Nanobody substitutions against a Colletotrichum Rieske protein

A loop histidine, flanked by a lysine and a glycine, marks this site on a Rieske domain-containing protein from Colletotrichum. Every structure and outcome here is a computed prediction, untested by experiment.

Target sequence: MNAFGGRSRASAGWFFAGLDSSFPDLGSDEGNLADLRFCSTDLKPGCKVFQVRKSDPSRSTEVLLAPDVLNYAELEGDLKDQVLVFKFKGKFHAVDHKCPHSSYPLSHGTPFDIEDFGIVLSAGLTCPKHGWSFDLFSGMADRARYKLGIWEVQLRGTAATGPISIGESLPETESIDKEVWIRRKQRIG

Starting nanobody: EVQLVESGGRLVRTGGSLRLSCAASGLTPGRQFNSWFRQAPGKEREVVADINLEDGDTWHADFVKGRFTISRDNAKNTVYLQMNSLKPEDTAVYYCARYVLDRGRYRSHWGQGTQVTVSS

A model of the two together, with the target as the first chain:
């Protein structure tokens, strides 16, 4: 550890959100993101929420969720600076916690597949306040020109998954876990 | 399956009031939302107001706040739009839309619209 927390600009704006294995993989169970699921022997929410520190994103902290979490999340921070992170059908998504239409916490939203003729083309998130849906990749709302902020997600390997020489056996797949890192999308232009 | 019939649109003078109704039939159980939209000639359709039919929570677009009020009568399965202090700019066809859960996403059902005309 550096005396000044390191000088690498490669971490500019990134923060660690947890290991891949610490996120329940959500399916079509129709529950909202904050509903509890079994994860090994524990019940855990289906998502994580982080309070982002604009001056130093690496110091962003998790906002703990509970079954009646709406009031706690609002009391513990400003919804406008929170990011919601979850895994849906094997893919990680990070979006603004605040619904851009109603300001309702999207941790109570429901993810779904966006299909055309039975083919999955994208994924969405429905806010329960008035039923508006947002595309999880573009951020576009289904009813008007509201846009949900979409954040960058990066999966990083651990040191145990370093380069593998020809002829070496791979580590057991259950020992391979990835780090989930989050950053606000960079402005283009 | 779900059918919506709007009514109440007519000619009114500036400053007047009007109440639109949206009667629904062919209901399915579950959480539903209702919206009013409007479309003026040569303009894009725009959302005016929303209501959550389960808990009654409402939202109104800024351009109608304080003048229009969405409401419901669950016994009659009807949603209303009370329109006060009408302006010529409110002239449009008003549409009722119902959003019903279908395969993990709310699917919209639309009425045919009712004409509101505000004369100067």
């Amino acid at each position: 550890m550096n005396a000044f927390g390191g000088r690498s600009r490669a971490s500019a704006g990134w923060f660690f959100a947890g290991l891949d294995s610490s996120f329940p993989d959500l399916g079509s169970d129709e529950g909202n993101l904050a509903d509890l699921r079994f994860c090994s022997t524990d019940l855990k929410p289906g998502c994580k929420v982080f309070q982002v520190r604009k001056s130093d994103p690496s110091r962003s902290t998790e906002v703990l969720l509970a079954p009646d979490v709406l009031n706690y999340a609002e009391l513990e921070g400003d919804l406008k600076d929170q990011v919601l992170v979850f895994k849906f059908k094997g893919k990680f998504h990070a979006v603004d916690h605040k619904c851009p239409h109603s300001s309702y916490p999207l941790s109570h939203g429901t993810p779904f597949d966006i299909e055309d003729f039975g083919i999955v083309l994208s994924a969405g998130l429905t806010c329960p306040k008035h039923g508006w849906s947002f595309d999880l990749f573009s951020g576009m709302a289904d009813r008007a020109r509201y846009k949900l902020g979409i954040w960058e997600v990066q999966l990083r390997g651990t040191a145990a998954t370093g380069p593998i020489s020809i002829g070496e056996s791979l580590p057991e797949t259950e020992s391979i876990d990835k780090e989930v890192w989050i950053r606000r999308k960079q402005r283009i232009g | 399956e779900v059918q919506l019939v709007e009514s109440g649109g007519r000619l009114v003078r500036t400053g007047g009031s009007l109440r639109l109704s949206c009667a629904a039939s062919g209901l399915t159980p579950g959480r539903q939302f209702n919206s009013w939209f409007r479309q003026a000639p040569g303009k894009e359709r725009e959302v005016v107001a929303d209501i959550n039919l389960e808990d009654g929570d409402t939202w109104h677009a800024d351009f109608v706040k304080g003048r229009f009020t969405i409401s419901r009568d669950n016994a009659k399965n009807t949603v209303y739009l009370q329109m006060n202090s009408l302006k010529p700019e409110d002239t449009a066809v008003y549409y009722c839309a119902r959003y019903v859960l279908d395969r993990g996403r709310y699917r919209s059902h639309w009425g045919q619209g009712t004409q509101v005309t505000v004369s100067s």

Numbering runs sequentially along each chain, without an antibody scheme. The histidine is target H130, in a loop between the strands carrying T126 and W132. Each candidate is made from, and compared with, the parent sequence, meaning the best design so far. All substitutions are in the binder.

1. Problem: S35 in CDR1 grazes target R143, and N52 in CDR2 hydrogen-bonds to the backbone of target K129. What do S35A and N52D do? Solution: They give a predicted loss. The candidate cannot be placed reliably on the target, so its contacts offer no explanation.

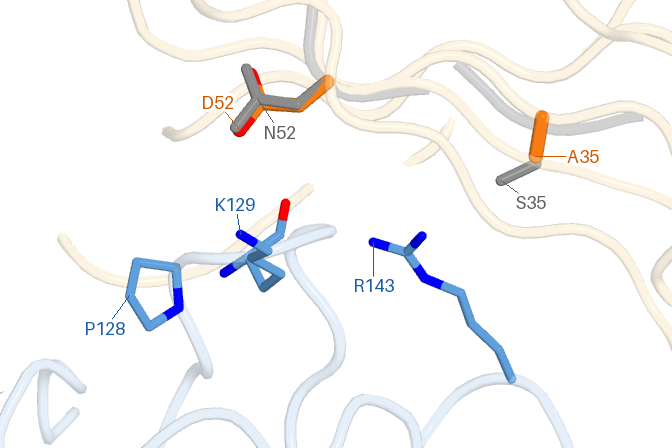
N52D and S35A overlaid on the parent pose, with old side chains gray, new ones orange, and target P128, K129 and R143 blue. Here and below, any dashes link polar atoms that lie close in one sampled model; the discussion ignores those that don't recur across predictions.

2. Problem: D50 in CDR2 rests against target H130 and hydrogen-bonds to target W132, while Y99 in CDR3 lies against target R143. How do D50Y and Y99G fare? Solution: The result is a predicted loss, with no dependable pose. Crowding at 50 or removal of the ring at 99 could be responsible.

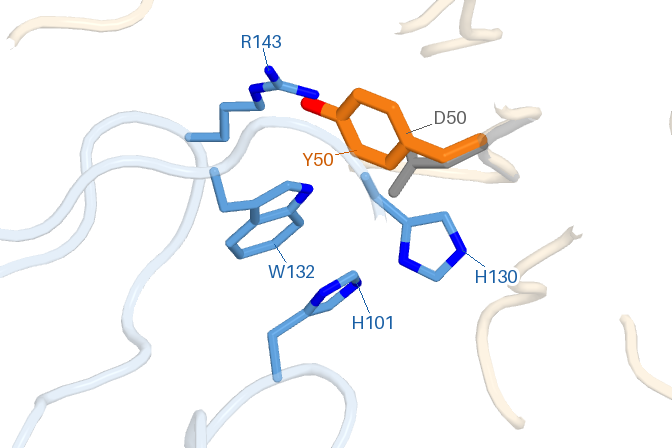
D50Y overlaid on the parent pose, with target H101, H130, W132 and R143.

3. Problem: D57 in CDR2 forms a salt bridge with target K129 and a hydrogen bond with target H130. Y106 in CDR3 covers target T126 and G131. What follows from D57Y and Y106T? Solution: A loss is predicted. The binding geometry is uncertain, and neither substitution can be singled out.

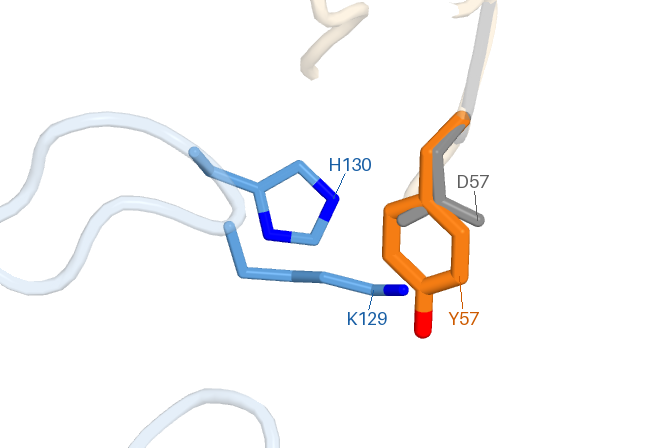
D57Y overlaid on the parent pose, beside target K129 and H130.

4. Problem: F33 in CDR1 sits against target P128, H130 and G131, and binder Y106 against target T126 and G131. What happens with F33T and Y106S? Solution: The predicted gain is large, and this candidate becomes the parent sequence. T33 touches target H130 and hydrogen-bonds to its backbone, while S106 makes only glancing contact. Binder L101 reaches target G131 and binder G104 makes a backbone hydrogen bond to target T126, although binder D57 loses its salt bridge. The pair may let CDR3 settle closer to the target.

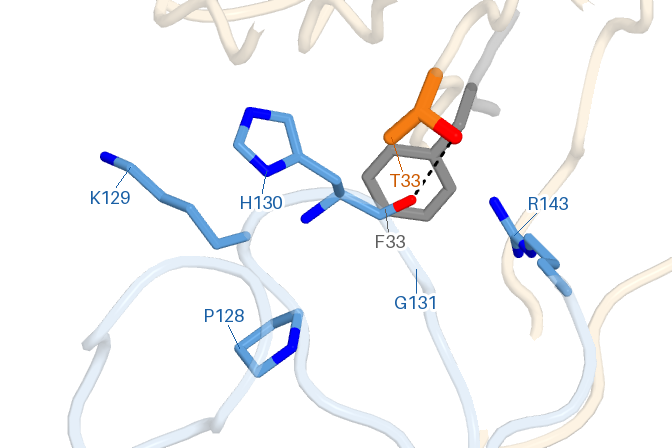
F33T beside target P128, K129, H130 and G131.

5. Problem: W59 in CDR2 touches target H101 and Y146 and hydrogen-bonds to the H101 backbone. Binder Y99 meets target R143. What do W59Y and Y99F bring? Solution: They bring a predicted loss. Y59 stays against H101 and hydrogen-bonds to Y146, F99 still meets R143, and binder S106 gains a hydrogen bond to R143. The missing backbone bond may matter, but the contacts give no clear cause.

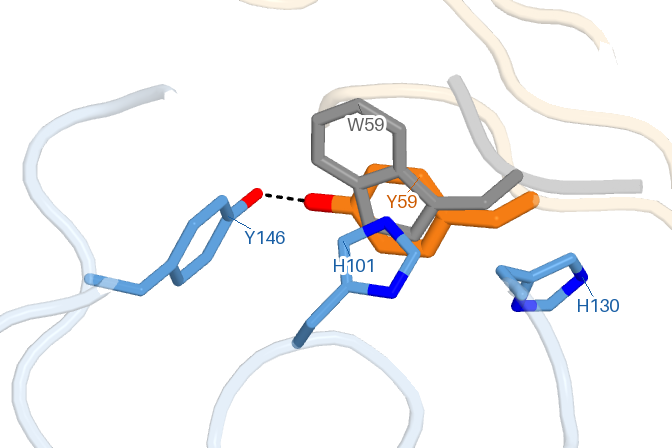
W59Y with target H101, H130 and Y146.

6. Problem: Binder D50 now hydrogen-bonds to target H101 and W132 and touches H130, while binder Y99 lies against target R143. How do D50Y and Y99R compare? Solution: A large loss is predicted, and no trustworthy pose emerges. Tyrosine may be too bulky for the polar niche at 50, and arginine at 99 could repel R143.

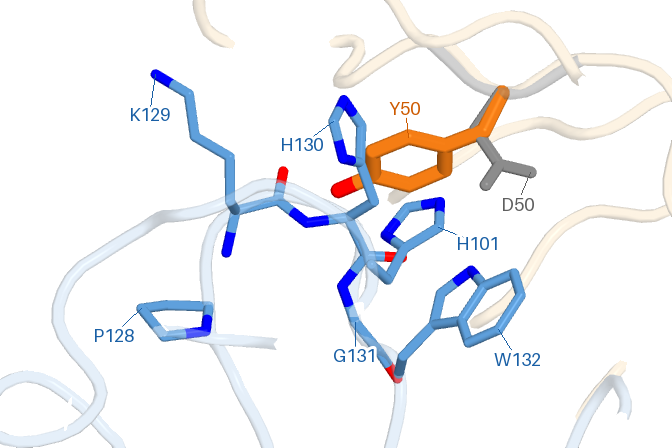
D50Y overlaid on the parent pose, among target H101, H130, G131 and W132.

7. Problem: Binder Y99 contacts target R143, and R103 in CDR3 forms a salt bridge with target E30. What comes of Y99W and R103Y? Solution: This candidate shows a large predicted loss. Its placement is unresolved, so an oversized ring at 99 and a broken charge pair at 103 are only possible causes.

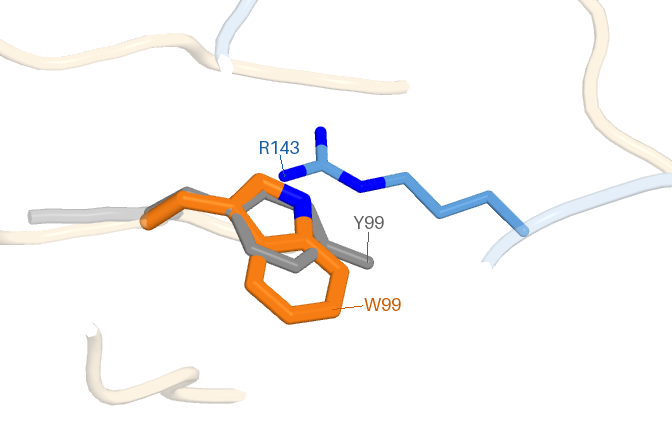
Y99W overlaid on the parent pose, next to target R143.

8. Problem: With binder D50 bonded to target H101 and W132, and binder Y99 against target R143, what do D50P and Y99F do? Solution: They produce a large predicted loss, without a reliable pose. F99 keeps its contact in candidate 5, so suspicion falls on proline, which cannot make aspartate's hydrogen bonds and may distort the backbone.

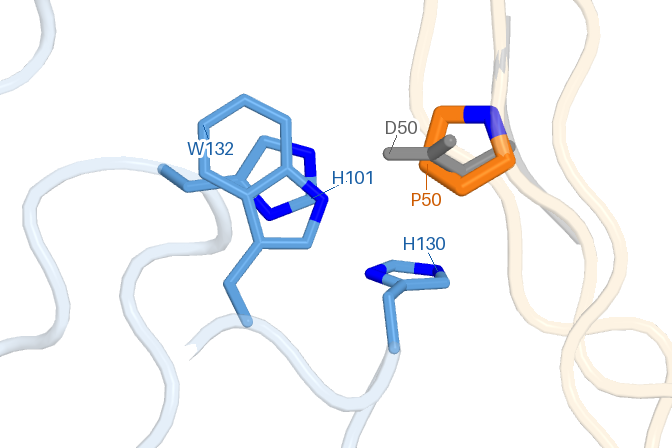
D50P overlaid on the parent pose, with target H101, H130 and W132.

9. Problem: R31 in CDR1 brushes target P128, and binder T33 hydrogen-bonds to the backbone of target H130. How do R31I and T33F fare? Solution: The prediction is a loss. I31 makes no lasting contact, and F33 covers target P128, H130 and G131 without the hydrogen bond, which may explain part of the cost. Binder L101 also leaves G131, and binder E44 loses a salt bridge with target R145.

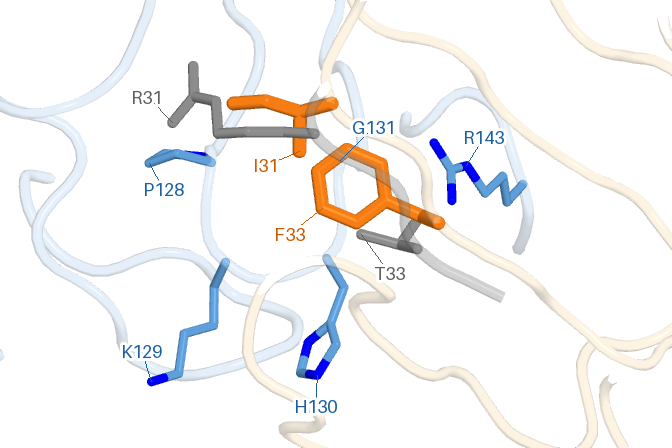
T33F and R31I with target P128, H130 and G131.

10. Problem: Binder W59 contacts target H101 and Y146, while binder S106 skims target G131 and R143. What results from W59I and S106N? Solution: The prediction is essentially unchanged, and the parent sequence stays. I59 fits against target H101, S102 and H130, and N106 hydrogen-bonds to the G131 backbone. Binder S35 and D50 gain polar links to R143. These additions may offset the removal of tryptophan.

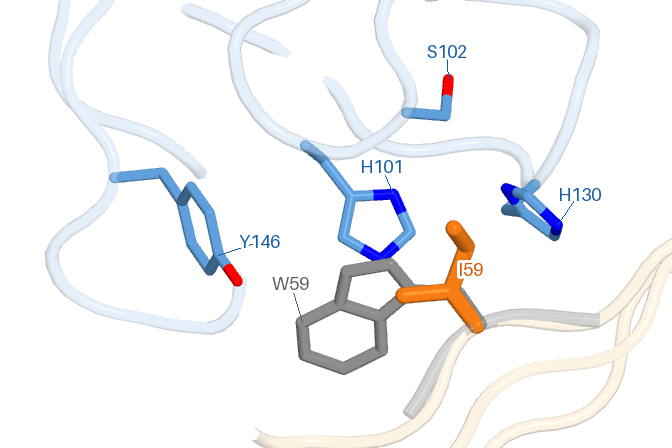
W59I with target H101, S102, H130 and Y146.

11. Problem: Binder T33 bonds to the backbone of target H130, and binder S106 lightly meets target G131 and R143. What about T33F with S106R? Solution: Together they give a predicted loss. F33 again covers the target's H130 loop. R106 lies against target F112, hydrogen-bonds to S133 and pairs with D142, but sits near the like charge of R143. That repulsion, or the loss of the bonds made by binder T33 and G104, may outweigh the new contacts.

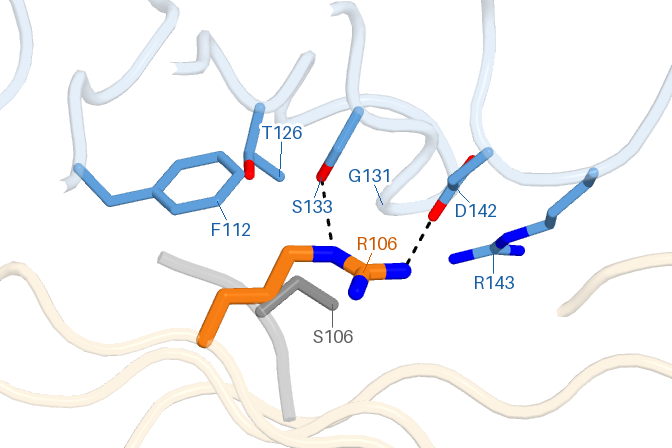
S106R with target F112, S133, D142 and R143, the parent overlaid on the candidate's pose.

12. Problem: D55 in CDR2 forms a salt bridge with target K129, and binder W59 touches target H101 and Y146. What do D55E and W59Y yield? Solution: The predicted loss is large. E55 has no stable partner, while Y59 touches target H101 and H130 and hydrogen-bonds to Y146. Binder D57 trades its hydrogen bond to H130 for a salt bridge with K129. Candidate 5 shares W59Y, suggesting that tyrosine suits this position poorly, but the contacts do not explain the size of the loss.

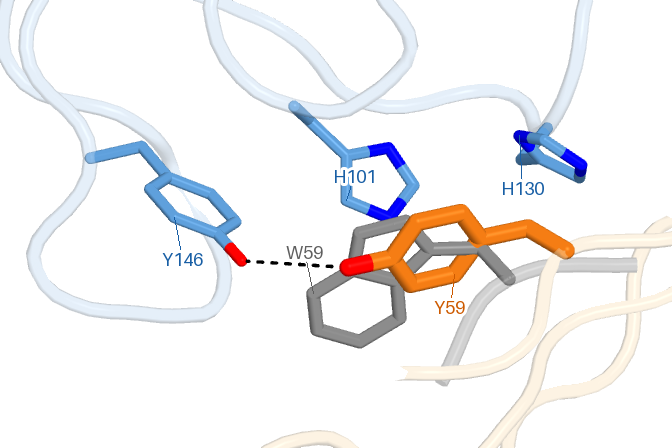
W59Y beside target H101, H130 and Y146.

13. Problem: Binder T33 touches target H130 and bonds to its backbone, while binder D55 pairs with target K129. How do T33W and D55T compare? Solution: A predicted gain makes this the new parent sequence. The pose shifts, and W33 spans target T126, P128, H130 and G131 while hydrogen-bonding to the P128 backbone. T55 has no persistent contact. Binder S35 and D50 engage target R143, though D50 loses its bond to target H101. Tryptophan may help by combining broad packing with a hydrogen-bond donor that phenylalanine lacks, but its effect is not separated from that of D55T.

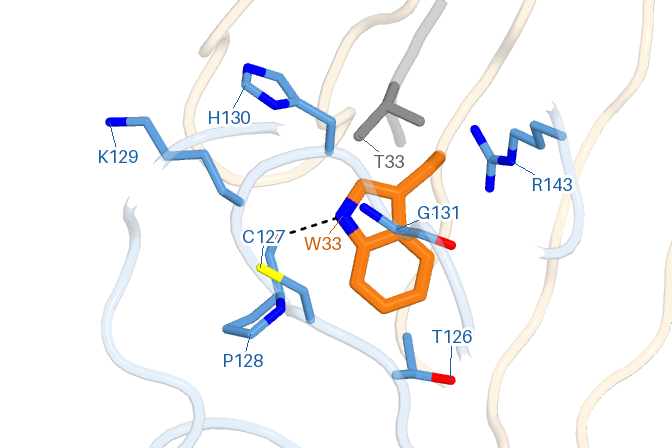
T33W with target T126, P128, H130 and G131.

14. Problem: Binder R31 grazes target T110 and P128, and L101 in CDR3 rests on target T110 and T126. What follows from R31L and L101K? Solution: A predicted loss follows. L31 holds no steady contact, and K101 lies against target F112 and T126. A charged side chain may suit this threonine patch less well than leucine does.

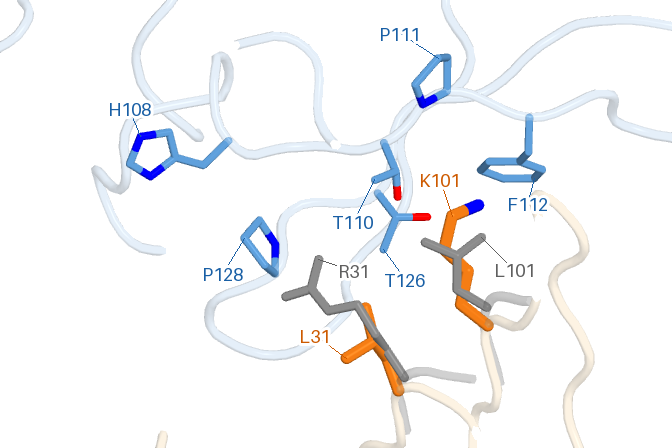
L101K and R31L with target T110, F112, T126 and P128.

15. Problem: Binder L101 sits on target T110 and T126, while G104 in CDR3 skirts target S28, P111, F112 and D113. What do L101D and G104K do? Solution: The pair gives a predicted loss. D101 finds no regular partner, K104 only brushes F112, and binder S106 loses its contact with F112. Lost nonpolar packing is a plausible cause, as is the loss of glycine's flexibility.

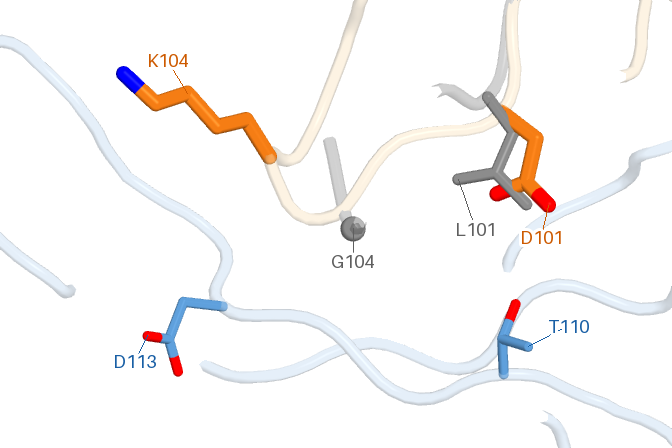
G104K and L101D with target T110 and D113, the parent overlaid on the candidate's pose.

The best design overall is candidate 13, which differs from the start by F33W, D55T and Y106S. It shows a large predicted gain over the start, and its interface is modelled with moderate confidence.

Final nanobody: EVQLVESGGRLVRTGGSLRLSCAASGLTPGRQWNSWFRQAPGKEREVVADINLETGDTWHADFVKGRFTISRDNAKNTVYLQMNSLKPEDTAVYYCARYVLDRGRSRSHWGQGTQVTVSS

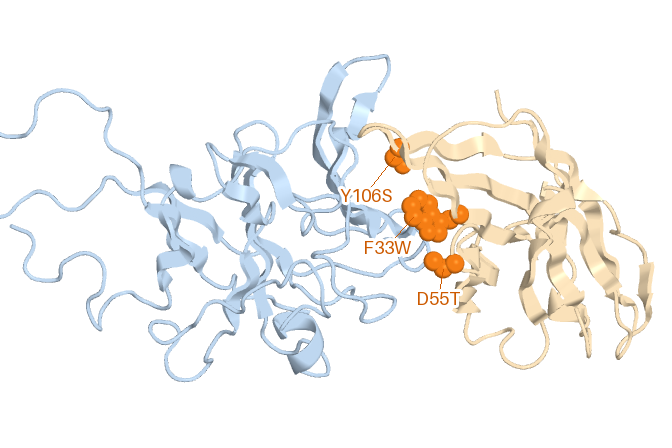
The whole final complex, with the target pale blue, the binder pale orange, and side chains that differ from the start as orange spheres.

Against this target, the predictions favor a side chain at binder position 33 that both covers the H130 loop and hydrogen-bonds to its backbone, as tryptophan or threonine does. They favor surrounding target R143 with polar S35, acidic D50 and aromatic F37 and Y99. Binder V47, D50 and W59 meet target W132, and binder N52 and D57 hold target K129. In CDR3, the preferred arrangement has nonpolar L101 on the target's threonines, R103 and R105 near target E30 and E115 respectively, and small residues at 104 and 106.

Because the substitutions come in pairs, each warning is an inference. The predictions disfavor phenylalanine at 33, tyrosine or proline at 50, tyrosine at 59, a charge at 101, and the replacements tried for Y99.